Biochemist: The target is a CoA-binding domain protein from Anaeramoeba flamelloides.

Target sequence: MMNIINKKFTYAVIGASNNIKKYGYKIVKDLVQSGFNVVPINPHEQQVQNLQAYQTIKQINKKIDVVVFVVPPKVTTKILPQLKEQNITKAWMQPGSESEEAIKYCEENEIKCMHDACIMIERLK

Starting binder: MISKETLEEAIELYKKHSKRLKEYEEEYKQSKSEKEKEKNLRILLYAIPVYADHIINVLNGNYY

The predicted pose of the binder on its target:
């Protein structure tokens, strides 16, 4: 846990949203307001909550330390290989974004994976 | 109308939340100082509405 939560890390949020009802909105807002470095990933938006958004993690021109998933499990599994390609070794799967397949992928590819815990709560520890 | 699949998803997430809330409660009970106790209580009390909101968003189709 401590190896994934660090204010010096940059967090790419898969499922980031401008829709205030969606959890991806709440995650980005919470992390930004708490002083974390956040890069939103959204395939359809140029900006999310006044931050430059990117369509994929491959398009980001700076080091990403952690990828946070707030998407359906099949989307998590589809995106995880991009972490390996980008040499990203830390993933946070919000409750409901994980699957046995996704967790196994992380284990087999040396990606430290947090799952079944909400980053908005765990960062308070 | 909420589909059977959505209800089952919400129940599974509720089970995960209940397990995690129990862990936060145990951390509070096992606190060794007043400072640690206050912090762990605040985490527990914060987690309750966050997880409730999570379930509401699943039921409303807004979680993802």

All structures and binding effects here come from computation, not experiment.

The first candidate is K16Y/R20A/Y24F. What do the original residues touch, and how does it fare?

Structural biologist: On the binder's first helix, Lys16 forms salt bridges with target Glu98 and Asp116, and Arg20 hydrogen-bonds to the Asp116 backbone. Tyr24 lies against target Ile121, Glu122 and Lys125, hydrogen-bonding to Glu122. The candidate ranks far worse than its parent, the starting design. No reliable binding arrangement emerges, possibly because so much polar anchoring goes at once.

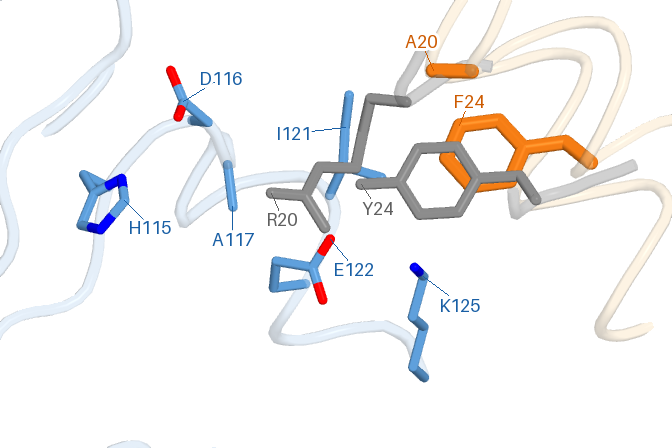
Y24F and R20A near target Asp116, Ile121 and Glu122, with old side chains gray, new ones orange and target residues blue. These views use one predicted model apiece and draw its polar contacts as dashes; only those that persist from model to model count as bonds in the text.

Biochemist: What about R20Y/N57V/N62Q?

Structural biologist: Besides Arg20, this replaces Asn57 on the second helix, which grazes target Lys21, Tyr23 and Lys26, and Asn62 in the tail, which rests on Lys21. The modelled interaction gets much weaker. Yet Tyr20 hydrogen-bonds to target Asp116, Val57 stays peripheral, and Gln62 reaches target Lys21 and Lys22. These contacts don't explain the drop.

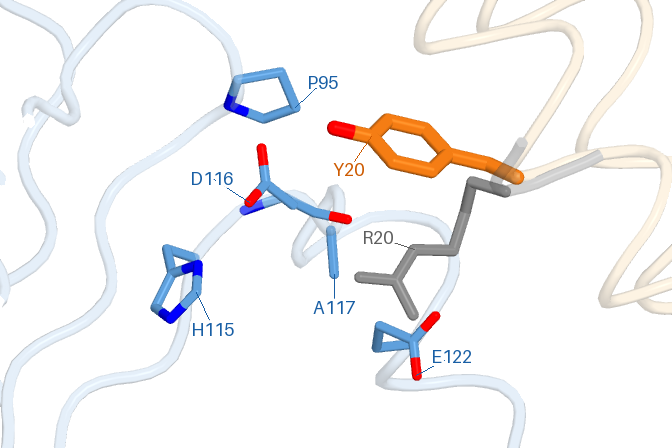
R20Y beside target His115, Asp116 and Ala117.

Biochemist: And R20F/I43F/H54N?

Structural biologist: Arg20 holds the target's Asp116 backbone. On the second helix, Ile43 meets target Leu124 and Lys125, while His54 touches target Tyr23 and Pro95 and hydrogen-bonds to the latter's backbone. The combination is predicted to be strongly deleterious, and the binder's placement becomes uncertain. Lost hydrogen bonds or crowding by the new rings could be responsible.

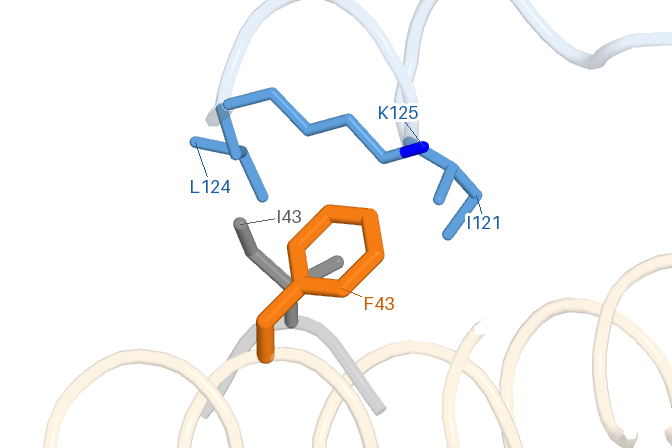
I43F near target Ile121, Leu124 and Lys125.

Biochemist: How does E27M/I43V/V50I do?

Structural biologist: Binder Glu27 pairs with target Lys125, Ile43 sits against Leu124 and Lys125, and Val50 contacts target Met120 and Ile121. This ranks worse. The replacements keep those neighbours, but Met27 cannot form the salt bridge, and binder Tyr46 loses Ile121. Those losses may outweigh the extra contacts that binder Arg20 picks up.

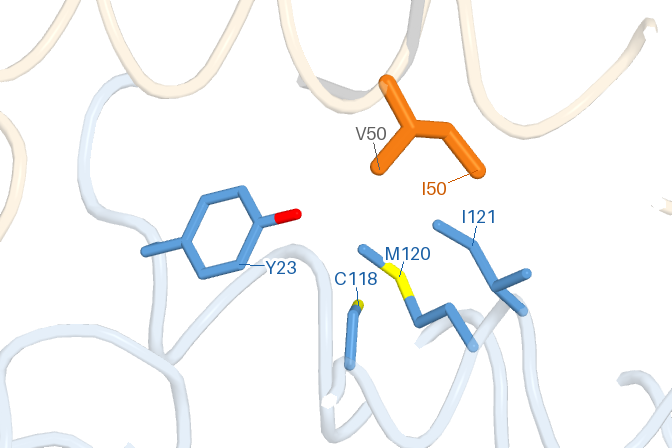
V50I among target Tyr23, Met120 and Ile121.

Biochemist: What happens with K16Y/Y63I/Y64L?

Structural biologist: Lys16 bridges target Glu98 and Asp116. In the tail, Tyr63 contacts target Tyr23 and the Pro95 backbone, while Tyr64 covers target Val70, Val71, Pro72 and Gly96, with hydrogen bonds to Lys22 and Gly96. The candidate ranks far worse and yields no dependable pose. The missing charge, the missing rings or both could matter.

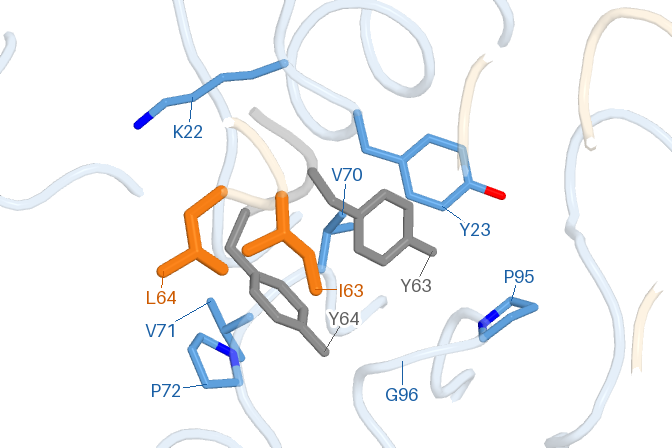
Y64L and Y63I near target Tyr23, Val70, Pro72 and Pro95.

Biochemist: And H54S/N62L/Y63S?

Structural biologist: Binder His54 and Tyr63 both engage target Tyr23 and Pro95, and Asn62 leans on target Lys21. The modelled interaction weakens sharply. Ser54 still touches Tyr23 and Leu62 meets Lys21 and Lys22, but Ser63 finds no lasting partner. The serines are probably too short to keep the hydrogen bonds to Pro95.

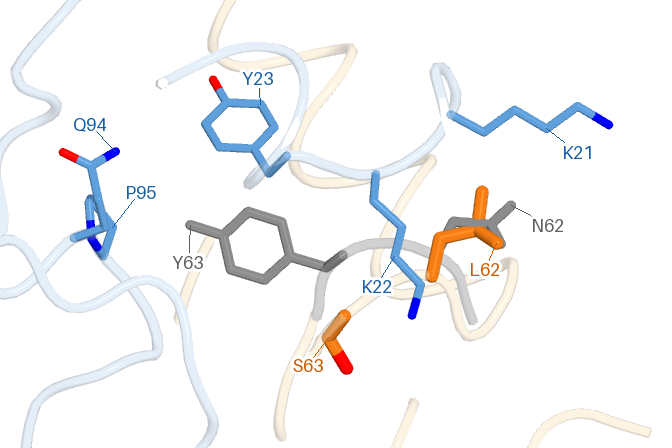
Y63S and N62L beside target Lys21, Lys22, Tyr23 and Pro95.

Biochemist: What does R20Y/Y46R/Y51L do?

Structural biologist: Arg20 bonds to the target's Asp116 backbone. On the second helix, Tyr46 covers target Ile121 and Leu124, and Tyr51 also meets Ile121. The set is predicted to be highly deleterious. Tyr20 bonds to Asp116 and Leu51 retains Ile121, but Arg46 trades Ile121 for a salt bridge with target Asp30, and binder Leu13 leaves target Pro95. New polar contacts may not repay the lost nonpolar packing or the removal of Arg20.

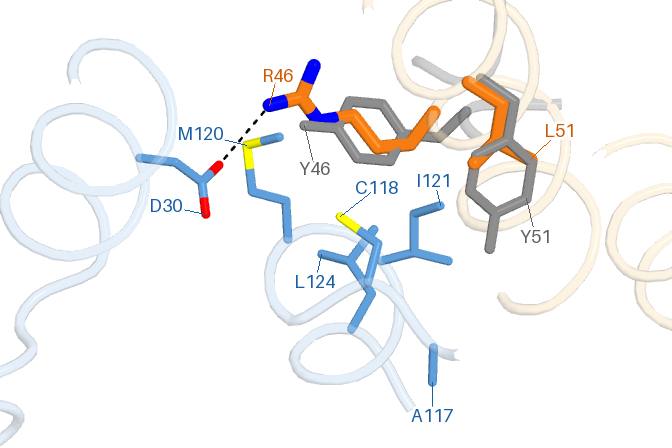
Y46R and Y51L with target Asp30, Ile121 and Leu124.

Biochemist: How about L13E/V50L/N62S?

Structural biologist: Binder Leu13 rests on target Pro95, Val50 on Met120 and Ile121, and Asn62 on Lys21. This ranks far below the parent. Leu50 adds contact with target Tyr23, while Ser62 only brushes Lys21 and Lys22. Glu13 hydrogen-bonds to the target's Gly96 backbone but lies close to its Glu98, so repulsion between the acids is a plausible contributor.

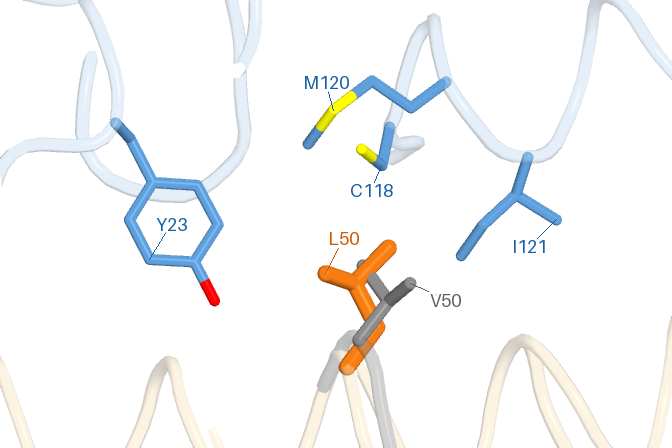
V50L near target Tyr23, Met120 and Ile121.

Biochemist: And L13T/Y63A/Y64F?

Structural biologist: Leu13 and Tyr63 both contact target Pro95, Tyr63 also meets target Tyr23, and Tyr64 covers the target's Val70 to Pro72 patch. The result is predicted to be neutral, so the parent stays. Thr13 and Ala63 make little contact, but Phe64 keeps the patch and forms backbone hydrogen bonds with target Tyr23 and Gly24. The ring at 64 seems to matter more than its hydroxyl, though gains elsewhere, such as binder Asn57 bonding to target Lys26, may mask losses.

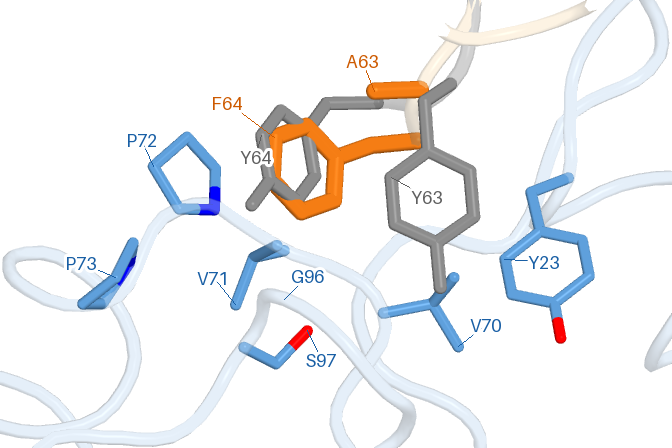
Y64F and Y63A by target Tyr23, Val70, Val71 and Pro72.

Biochemist: What comes of R20F/I43T/N62Q?

Structural biologist: The original residues touch the target at Asp116, at Leu124 and Lys125, and at Lys21, respectively. The modelled interaction gets far weaker, with no trustworthy arrangement to inspect. Phenylalanine cannot supply arginine's hydrogen bond, and polar threonine may suit the surface of Leu124 poorly.

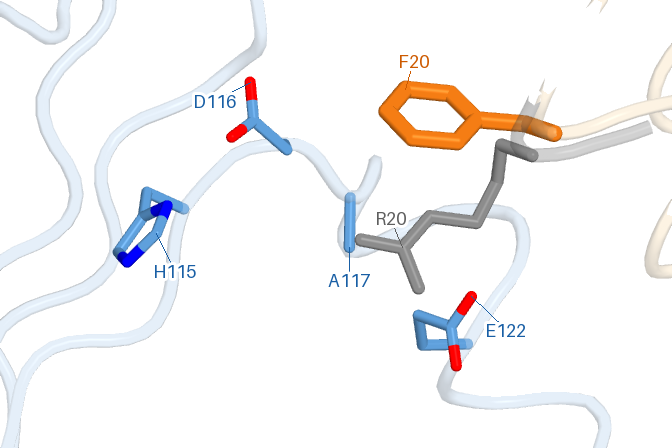
R20F near target His115, Asp116 and Glu122.

Biochemist: And R20Y/Y51F/Y64F?

Structural biologist: Arg20 and Tyr64 hydrogen-bond to the target backbone at Asp116 and Gly96, and Tyr51 lies on target Ile121. It ranks much worse. Both phenylalanines preserve their packing, but Tyr20 hardly reaches Asp116. Although binder Tyr46 gains contacts, the first helix loses links to target Pro95, Glu98 and Glu122. Every candidate replacing Arg20 fares badly, suggesting that it helps seat this helix, though it never changes alone.

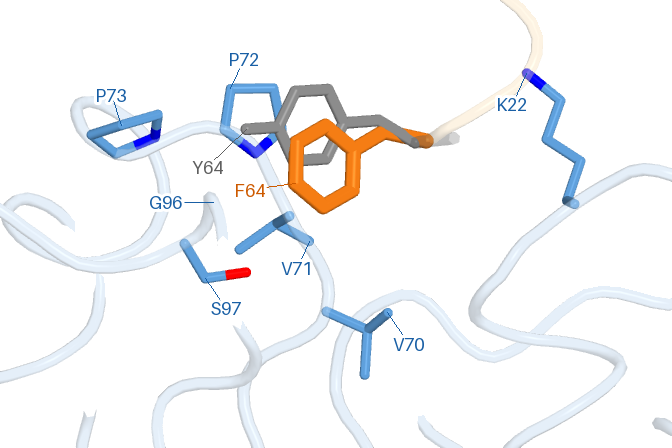
Y64F beside target Lys22, Val70, Pro72 and Gly96.

Biochemist: What about E9F?

Structural biologist: Glu9, on the first helix, has no stable contact with the target. The change is predicted to be beneficial, and this candidate becomes the parent. Phe9 settles against target Gly96, while binder Lys16 and Arg20 gain contacts with target Glu98, His115 and Ala117. Glycine leaves its backbone accessible to a flat ring, and removing an acid from the neighbourhood of Glu98 may also help.

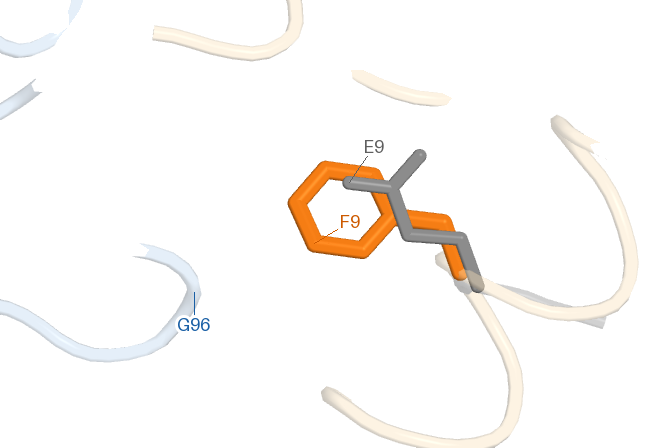
E9F next to target Gly96.

Biochemist: With Phe9 in place, how does L13F/K16L/A47V fare?

Structural biologist: Leu13 touches target Pro95, Lys16 pairs with Glu98 and Asp116, and Ala47 on the second helix faces target Ile121. The candidate ranks far worse. Phe13 and Val47 keep their partners, and Leu16 lies against Pro95 and Asp116, but its salt bridges are gone and binder Arg20 shifts toward target Glu122 and the like-charged Lys125. As with K16Y, leaving the target's acids unpaired is a likely cost.

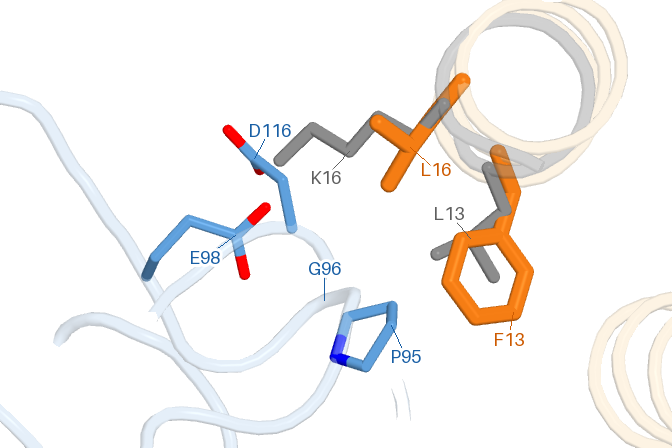
K16L and L13F near target Pro95, Glu98 and Asp116.

Biochemist: And E12K/K37S/N57A?

Structural biologist: Binder Glu12 and Lys37 have no regular target partner, and Asn57 only skims target Lys21 and Lys26. The modelled interaction gets stronger, so all three changes carry forward. Lys12 and Ser37 stay off the interface, while Ala57 meets target Tyr23, as do binder Tyr63 and the Asn62 backbone. A smaller residue at 57 may let this region close around Tyr23, but the charge changes could contribute too.

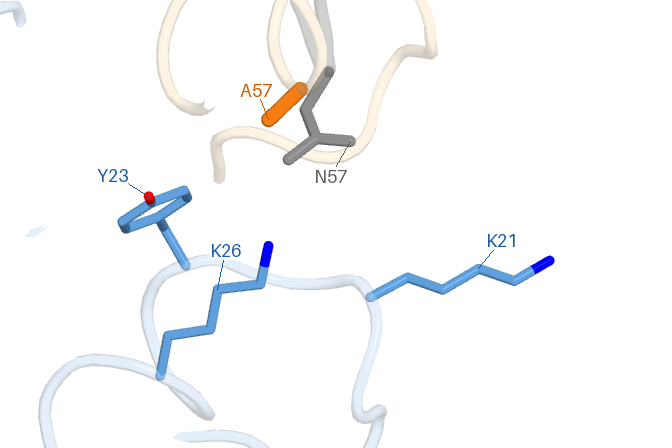
N57A with target Lys21, Tyr23 and Lys26.

Biochemist: What does S33G/Y63A/Y64F do to that parent?

Structural biologist: Ser33, between the binder's helices, makes no sustained target contact. Tyr63 engages target Tyr23 and Pro95, and Tyr64 engages Val70 to Pro72 and Gly96. It ranks about the same and is not kept. Gly33 stays clear, Ala63 scarcely reaches Tyr23, and binder Asp53 loses its salt bridge to target Lys26. Phe64 holds the patch and adds a backbone bond to Tyr23, which may compensate.

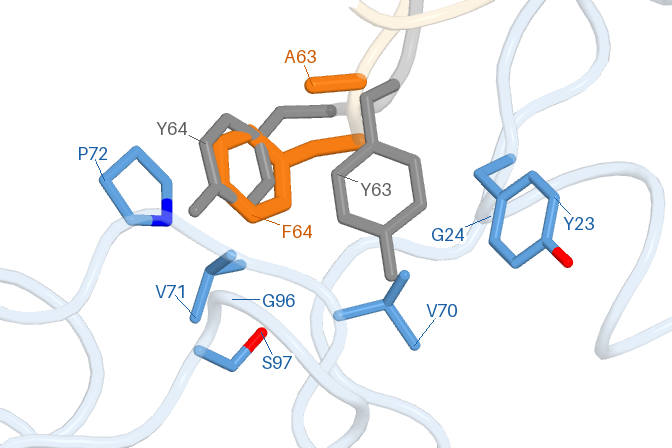
Y64F and Y63A near target Tyr23, Val70, Pro72 and Gly96.

Biochemist: How about R42F/Y51L/Y64F?

Structural biologist: Arg42, on the second helix, lacks a consistent target contact. Tyr51 lies on target Ile121, and Tyr64 on Val70 to Pro72. This ranks better and becomes the parent. Phe42 now rests against target Leu124, while Leu51 and Phe64 maintain the existing packing. Wider hydrophobic coverage by Phe42 is a reasonable explanation, though no candidate isolates it.

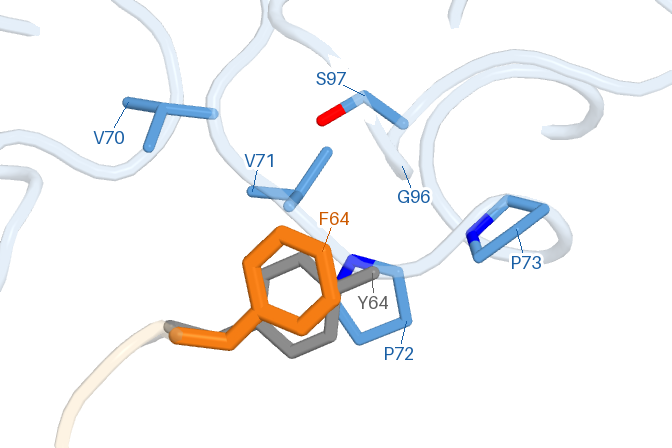
Y64F against target Val70, Val71 and Pro72.

Biochemist: Which design is best overall?

Structural biologist: That one, which carries E9F/E12K/K37S/R42F/Y51L/N57A/Y64F. It ranks far better than the start, and its interface is predicted with confidence.

Final binder: MISKETLEFAIKLYKKHSKRLKEYEEEYKQSKSEKESEKNLFILLYAIPVLADHIIAVLNGNYF

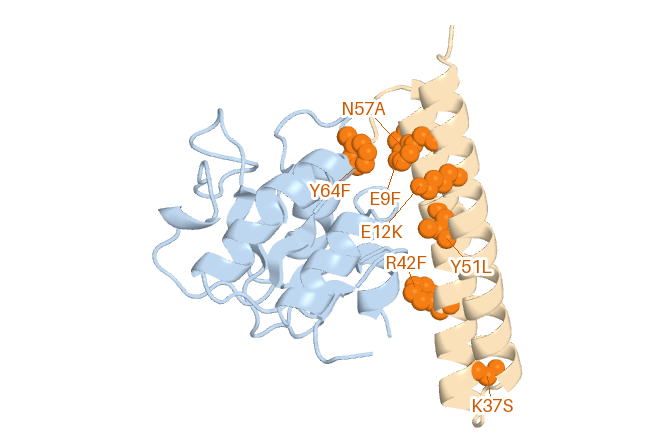
The whole final complex, with the target pale blue, the binder pale orange and side chains that differ from the start as orange spheres.

Biochemist: So what does this target want from a binder?

Structural biologist: The predictions favor hydrophobic packing flanked by polar anchors. Binder Phe42, Ile43, Tyr46, Ala47, Val50 and Leu51 cover the target helix around Ile121 and Leu124. On the binder's first helix, they favor a positive Lys16 for target Glu98 and Asp116, Arg20 for the Asp116 backbone, and a ring at 9 over Gly96. The best design also retains Tyr24 and Glu27 facing target Glu122 and Lys125.

Around target Tyr23 and Pro95, the preferred combination has a hydrogen-bonding His54 and a small Ala57, with the binder's tail laying a tyrosine or phenylalanine at 64 on target Val70 to Pro72. Position 63 tolerates alanine, at least alongside Phe64.

The predictions disfavor an acid at binder position 13, larger residues at 50, and replacing Lys16, Arg20, Ile43, His54 or Asn62, although each warning comes from combined changes. Every predicted gain keeps those residues and brings a previously idle or marginal position into nonpolar contact with the target.